# Minibinder design against a DUF1016 N-terminal domain-containing protein

The target is a DUF1016 N-terminal domain-containing protein from Prevotellaceae.

Target sequence: MSRQSLIQDLRQIIEQARVRVTATANYAQTMMYWHIGERINREVHDSQRAEYGKQIVSQVATQLQEEYGKKGFETRSIRRMMQFANFFADEQIVAQAARKLSWSHFIEVLPLKDDLQREFYITTEGDG

Starting binder sequence: NKVIEMLESIMEILSILLKKEVNSHNVRQFKFFLKIFILILKRAKKSGDLSEEEIEILEKKQKHLEKAFKILEKEFKKKEEEKKQ

Modelled complex:
């Protein structure tokens, strides 16, 4: 009986600590990706050129992979970060959601090839 | 319970979005978080992380949120048609 109580207490201590560490890491990762996407979106928007966005994404992915490793900085991942930041322009909503949700939750539902692509890919009416 | 905390956070976000202007951006964000709610609940039901009582309560909440989305969509479409007049 006392051994079972001790083990249950220890499980709670360990699991509570693991949950907190994971939540902190998830929040930091999601917010980092949001800020990366937002900054690149601003760069592309200021250029007013859709084809610049394709070039800069590839260049950024290559440079970040060289500096920080390939995992997480593939071109596809960078595009997902840009989609995420464009879709969620309100940082406060993102930060609130990120306290409990992981990056995986966001990207599993984030549309890539639907009506929202035009909002994601910063293209003006005058881009003709 | 981690699942319940995630779902409660999503419901809070959905409540915030309902207070915002009815436009395509906010409607799409509502739909997005509703999809996450549905996905998390579906996975939690399969994993056994929730009691039957908790599942019943959360499924009722999901149904209410889906109805809220349909009302929001209808409001948006009505607003768009009024702009054409």
């Amino acid at each position: 009986m006392s051994r079972q109580s001790l083990i249950q207490d220890l499980r709670q201590i360990i699991e509570q600590a693991r949950v907190r560490v994971t939540a902190t890491a998830n929040y930091a990762q999601t917010m980092m990706y949001w800020h990366i996407g937002e900054r690149i979106n601003r760069e592309v928007h200021d250029s007013q050129r859709a084809e610049y966005g394709k070039q800069i994404v590839s260049q950024v992915a290559t440079q970040l992979q060289e500096e920080y490793g390939k995992k997480g900085f593939e071109t596809r991942s960078i595009r997902r970060m840009m989609q995420f930041a464009n879709f969620f322009a309100d940082e406060q909503i993102v930060a609130q959601a990120a306290r409990k949700l992981s990056w995986s939750h966001f990207i599993e539902v984030l549309p890539l090839k639907d009506d929202l692509q035009r909002e994601f890919y910063i293209t003006t009416e005058g881009d003709g | 319970n981690k699942v319940i905390e995630m779902l409660e956070s999503i419901m809070e976000i959905l409540s915030i979005l309902l207070k915002k202007e009815v436009n395509s951006h906010n409607v799409r964000q509502f739909k997005f978080f509703l999809k996450i709610f549905i996905l998390i609940l579906k996975r939690a039901k399969k994993s056994g992380d929730l009691s039957e009582e908790e599942i019943e309560i959360l499924e009722k909440k999901q149904k209410h949120l889906e109805k809220a989305f349909k009302i929001l969509e209808k409001e948006f479409k009505k607003k768009e048609e009024e702009k054409k007049q």

All structures and outcomes here come from computation, and none has been measured experimentally.

## 1. Positions 29, 33 and 40

The first design changes glutamine 29 to asparagine, phenylalanine 33 to tryptophan and isoleucine 40 to valine. Predicted affinity falls sharply. The binder adopts a different pose, with residue 29 moving from target Phe88 to Ile93 and the bulkier Trp33 trading target Phe106 for Leu101. Val40 loses target His105 and only grazes Leu112. The starting binder remains the parent sequence.

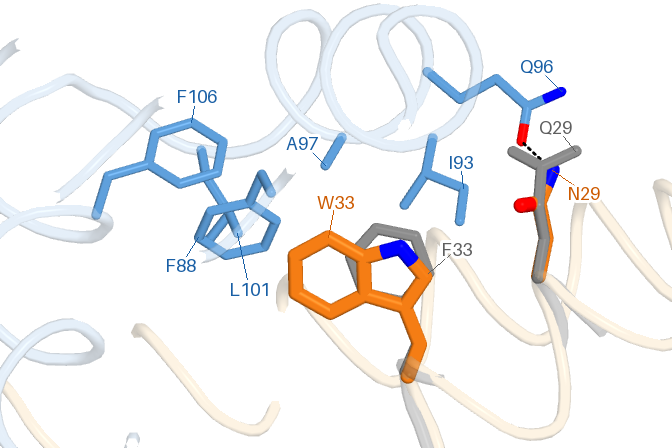
Trp33 and Asn29 near target Phe88, Ile93 and Leu101, with the old binder overlaid on the new pose, old side chains gray, new ones orange and target residues blue. The close-ups each come from a single predicted structure, whose polar contacts are dashed; the text follows the consensus of the predictions, so the two can differ.

## 2. Position 35

Lysine 35 to isoleucine raises predicted affinity. Both side chains lie against target Val109 from the binder's second helix, and a branched hydrocarbon probably suits that nonpolar neighbor better than a flexible, charged lysine. Binder Phe32 gives up target Phe106 and Leu110, yet this design becomes the parent sequence.

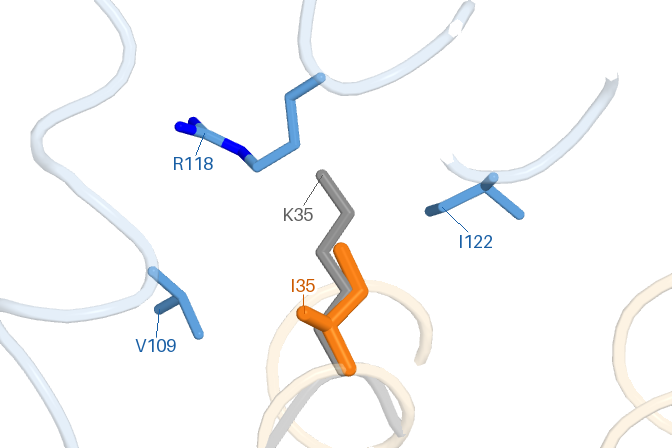
Lysine 35 to isoleucine beside target Val109, with the old binder overlaid on the new pose.

## 3. Positions 9, 20 and 43

With serine 9 to phenylalanine, lysine 20 to glycine and arginine 43 to tyrosine, predicted affinity drops steeply. No reliable pose emerges. The changes remove the binder's salt bridges from Lys20 to target Asp90 and from Arg43 to target Glu108, and put a large ring where serine met target Lys100. Their separate effects are unknown.

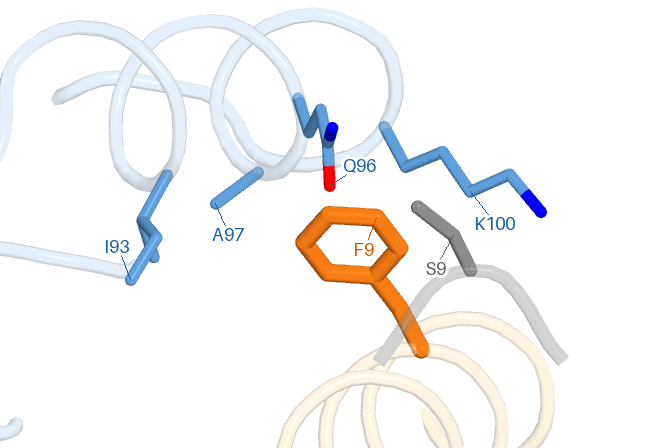
Serine 9 to phenylalanine, with target Gln96, Ala97 and Lys100.

## 4. Positions 6 and 16

Changing methionine 6 to glutamine and isoleucine 16 to glutamate leaves predicted affinity about level. Gln6 keeps methionine's contact with target Lys100 and Leu101, loses His105 and hydrogen bonds to the Lys100 backbone. Glu16 gives up a faint contact with target Ile93 and Gln96. Gains and losses may cancel, and the parent sequence stays.

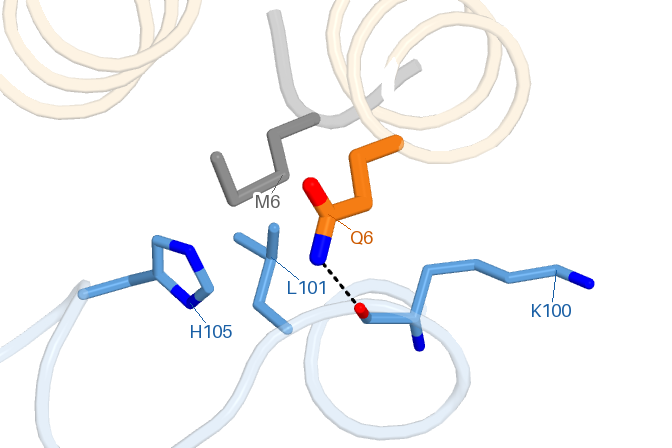
Methionine 6 to glutamine beside target Lys100, Leu101 and His105.

## 5. Positions 5, 10 and 36

This design combines glutamate 5 to asparagine, isoleucine 10 to leucine and isoleucine 36 to valine, and predicted affinity falls a long way. Asn5 loses the salt bridge to target Lys100, and Leu10 only brushes target Leu101. The shorter Val36 keeps target Val109 but no longer reaches His105 or Phe106. The pose shifts, suggesting that even conservative swaps can loosen this fit.

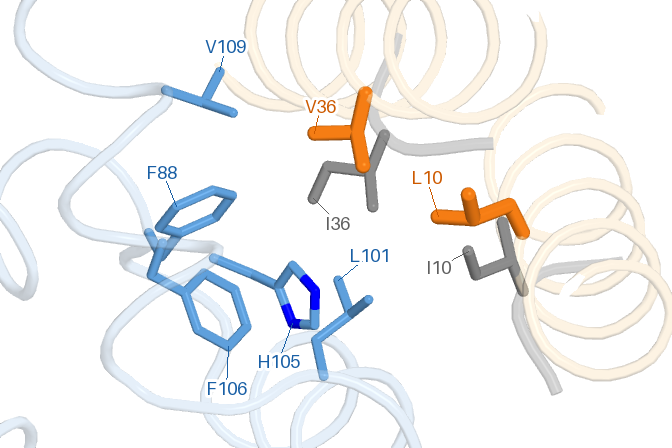
Isoleucine 36 to valine and isoleucine 10 to leucine, with target Leu101, His105, Phe106 and Val109.

## 6. Positions 28 and 42

Arginine 28 to glutamate and lysine 42 to isoleucine bring a large fall in predicted affinity. Residue 28 still rests on target Phe87, and residue 42 has no lasting contact in either form, so the contacts do not explain the result. Both changes remove positive charge, and glutamate may be a poorer partner than arginine for an aromatic ring.

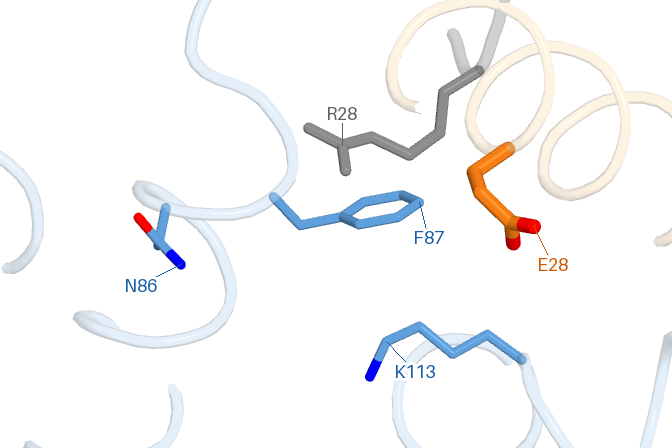
Arginine 28 to glutamate near target Asn86, Phe87 and Lys113.

## 7. Positions 33 and 73

After phenylalanine 33 to tyrosine and glutamate 73 to serine, predicted affinity is far lower. The binder cannot be placed with confidence. In the parent sequence, Phe33 sits among target Phe88, Ile93, Ala97 and Phe106, while Glu73 in the third helix makes no steady contact. The likelier cause is a hydroxyl forced into that nonpolar pocket, though the changes are not separated.

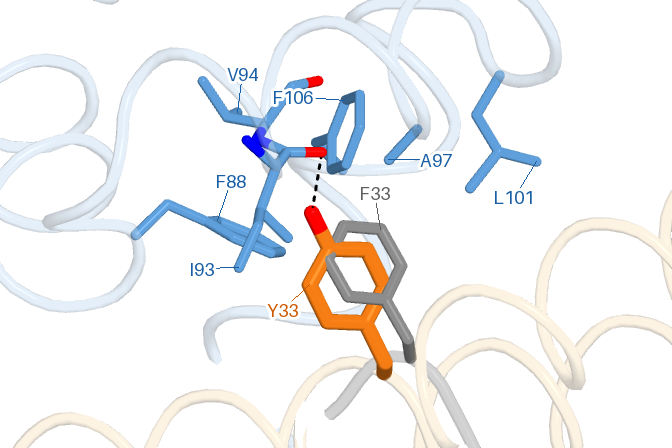
Phenylalanine 33 to tyrosine among target Phe88, Ile93, Ala97 and Phe106.

## 8. Position 40

Isoleucine 40 to tyrosine lowers predicted affinity sharply. Tyr40 keeps the contact with target His105 and adds a hydrogen bond to Glu108, but the pose shifts. In the binder's first helix, Met6 loses target Lys100 and Ile10 loses target Leu101. The larger ring appears to displace the binder at a cost that its new bond does not repay.

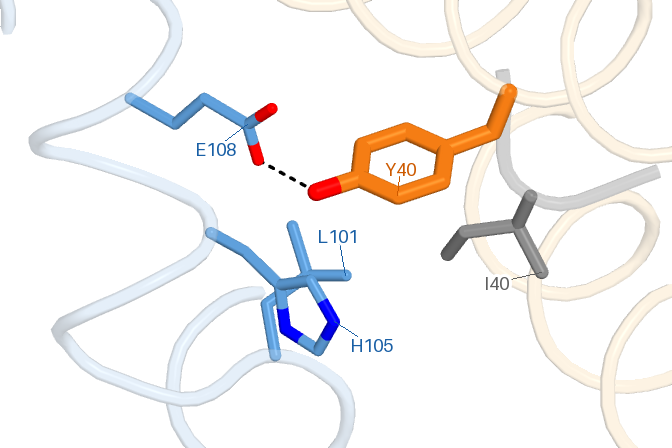
Isoleucine 40 to tyrosine beside target His105 and Glu108.

## 9. Positions 13 and 16

The pair isoleucine 13 to valine and isoleucine 16 to phenylalanine sends predicted affinity far down. Val13 keeps target Ala97 but loses Gln96, which Phe16 now leans on. As the pose shifts, binder Glu5 and Met6 leave target Lys100, and Ile10 leaves target Leu101. A new salt bridge from binder Lys2 to target Glu108 does not appear to make up for this.

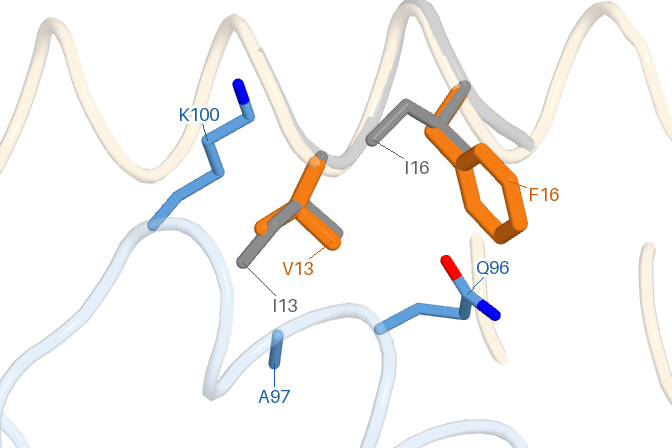
Val13 and Phe16 near target Gln96 and Ala97, with the old binder overlaid on the new pose.

## 10. Positions 6, 39 and 69

With methionine 6 to glutamine, leucine 39 to lysine and phenylalanine 69 to tyrosine, predicted affinity rises. Gln6 again hydrogen bonds to the backbone of target Lys100. Lys39 settles against target Val109, which leucine only skimmed, and its charge may suit nearby Glu108. Residue 69 has no steady target contact, while binder Gln29 gains a hydrogen bond to the backbone of target Asp90. No single change can take the credit, and all three enter the parent sequence.

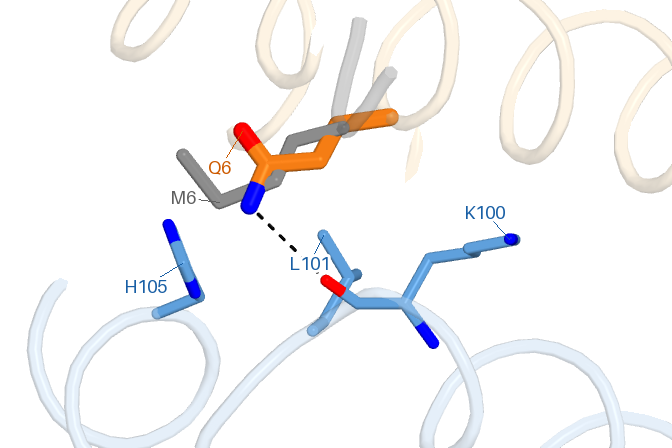
Methionine 6 to glutamine, with target Lys100, Leu101 and His105.

## 11. Positions 29 and 32

Glutamine 29 to methionine and phenylalanine 32 to leucine raise predicted affinity. Met29 gives up glutamine's hydrogen bonds to the target backbone and lies along the loop formed by target Phe88, Ala89 and Asp90. Leu32 keeps target Phe87, Phe88 and Val109 while losing Leu116. Flexible nonpolar side chains may fit this aromatic patch more closely. Both changes are carried forward.

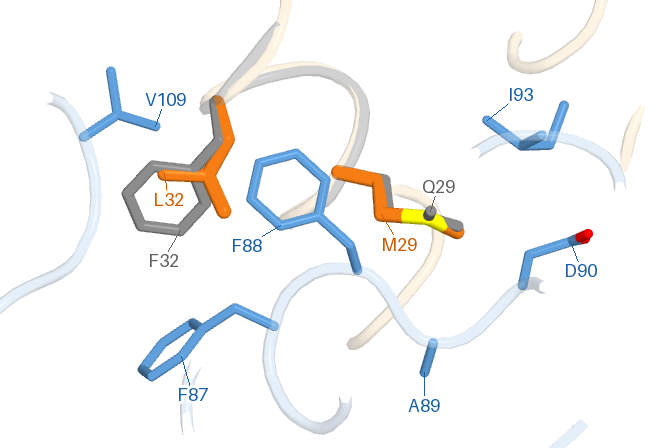
Met29 and Leu32 near target Phe87, Phe88, Ala89, Asp90 and Val109, with the old binder overlaid on the new pose.

## 12. Positions 9, 25 and 29

Serine 9 to leucine, histidine 25 to leucine and methionine 29 to isoleucine make little difference to predicted affinity. Leu9 adds target Ala97 to its contact with Lys100, and Leu25 firms up a marginal contact with target Ala89. Ile29 keeps target Phe88 but loses Ala89 and Asp90. These effects may balance, and the parent sequence is retained.

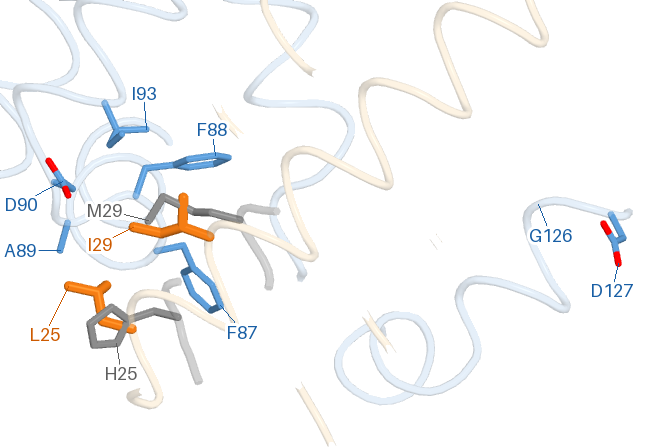
Methionine 29 to isoleucine and histidine 25 to leucine near target Phe88, Ala89 and Asp90.

## 13. Positions 16 and 28

When isoleucine 16 goes to tyrosine and arginine 28 to valine, predicted affinity falls. Tyr16 stays on target Ile93, and Val28 adds target Lys113, Leu116 and Gln117 to Phe87. However, the pose shifts, parting binder Leu17 from target Ile93 and breaking the salt bridge from binder Lys20 to target Asp90. The new contacts seem worth less than those they replace.

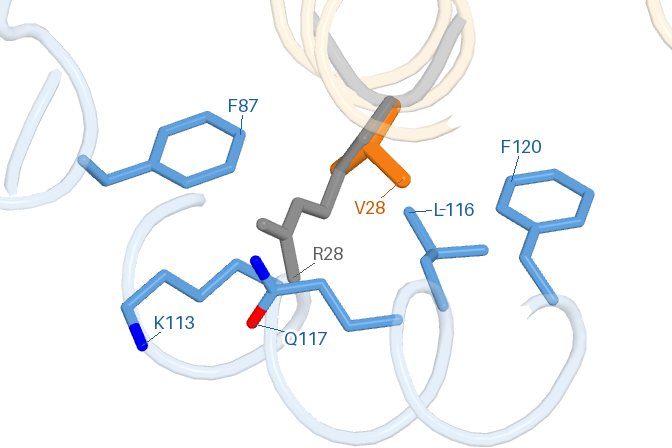
Arginine 28 to valine near target Phe87, Lys113, Leu116 and Gln117, with the old binder overlaid on the new pose.

## 14. Positions 20, 25 and 33

Lysine 20 to methionine, histidine 25 to phenylalanine and phenylalanine 33 to tyrosine cut predicted affinity severely. The model finds no convincing pose. Met20 cannot form a salt bridge with target Asp90, and Phe25 replaces a residue at the fringe of target Ala89. Tyr33 recurs from design 7 with the same result, strengthening the suspicion that its pocket rejects a hydroxyl.

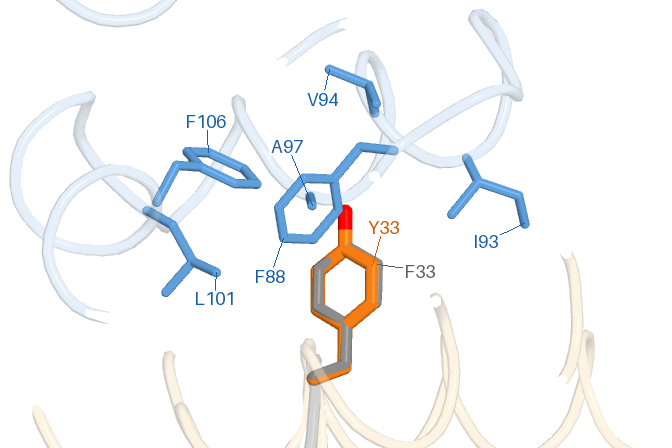
Phenylalanine 33 to tyrosine among target Phe88, Ile93, Ala97 and Phe106, with the variant overlaid on the parent's pose.

## 15. Positions 9, 33 and 39

For serine 9 to alanine, phenylalanine 33 to valine and lysine 39 to arginine, predicted affinity falls. Ala9 preserves the contact with target Lys100, but Arg39 has only a loose hold on target Val109. Val33 just grazes target Phe88 and no longer reaches Ile93, Ala97 or Phe106. An underfilled pocket is a plausible cause.

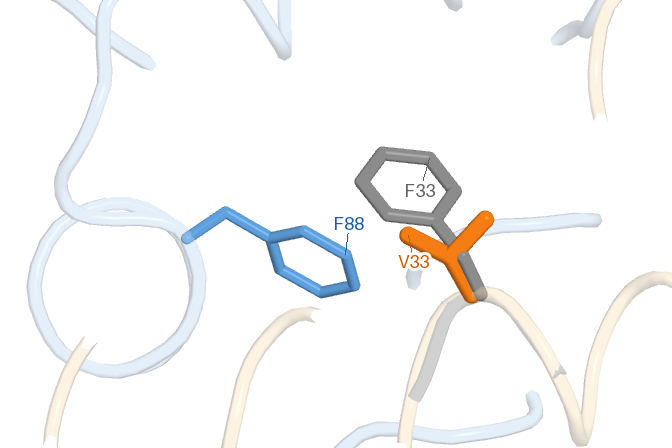
Phenylalanine 33 to valine beside target Phe88, with the old binder overlaid on the new pose.

## 16. Positions 10, 35 and 40

Changing isoleucine 10 to arginine, isoleucine 35 to leucine and isoleucine 40 to valine leaves predicted affinity much lower. The pose is too uncertain to assign contacts. In the parent sequence these isoleucines meet target Leu101, Val109 and His105, respectively. A charge beside Leu101 is probably costly, although the other changes may contribute.

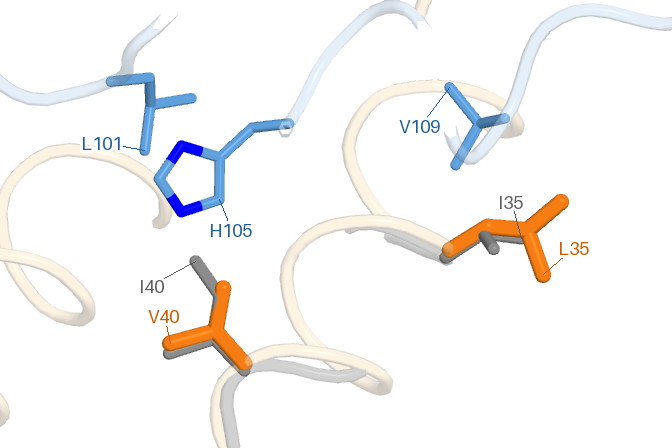
Isoleucine 35 to leucine and isoleucine 40 to valine near target His105 and Val109, with the variant overlaid on the parent's pose.

## 17. Position 43

Predicted affinity holds roughly steady with arginine 43 to glycine. The salt bridge to target Glu108 disappears and glycine makes no contact in its place, so that bridge appears to contribute little. The parent sequence is kept.

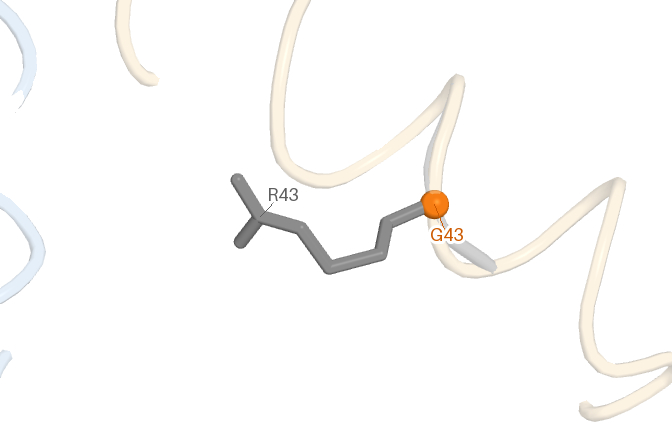
Arginine 43 to glycine, with the old binder overlaid on the new pose and no target residue close enough to draw.

## Best design and what the target favors

Design 11 is the best overall, with a confidently modelled interface and far higher predicted affinity than the start. It carries Gln6, Met29, Leu32, Ile35, Lys39 and Tyr69.

Final sequence: NKVIEQLESIMEILSILLKKEVNSHNVRMFKLFLIIFIKILKRAKKSGDLSEEEIEILEKKQKHLEKAYKILEKEFKKKEEEKKQ

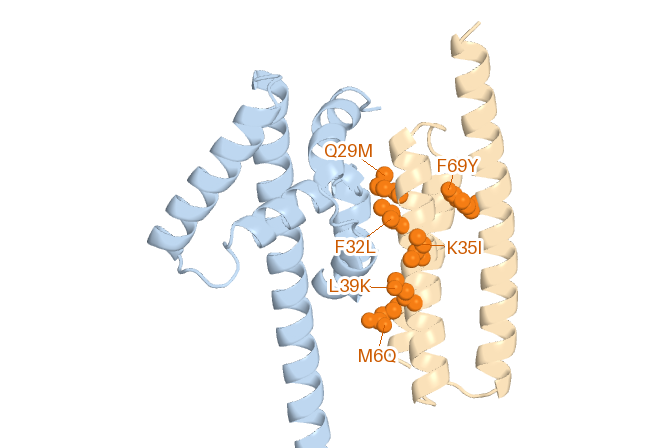
The final complex, with the target pale blue, the binder pale orange and side chains that differ from the start as orange spheres.

The predictions favor a nonpolar face on the binder's second helix, centered on Phe33 in the pocket of target Phe88, Ile93, Ala97 and Phe106. Met29 and Leu32 cover the target's Phe87 to Asp90 stretch, while isoleucines at 35, 36 and 40 cover its His105 to Val109 surface. Ile35 is the only gain isolated by a single change.

On the first helix, the preferred arrangement has Ile10 on target Leu101, Ile13 on Gln96 and Ala97, and Gln6 bonded to the Lys100 backbone. Around the edges, the best design pairs binder Glu5 with target Lys100 and Lys20 with target Asp90, and rests Arg28 on target Phe87 and Lys39 on target Val109. Binder Arg43 looks dispensable.

The predictions disfavor tyrosine at binder position 40 and, on the evidence of combined changes, replacing Phe33 or Arg28, shortening the interface isoleucines or placing an aromatic ring at 16. In these models, extra contacts do not pay off when they move the binder out of its pose.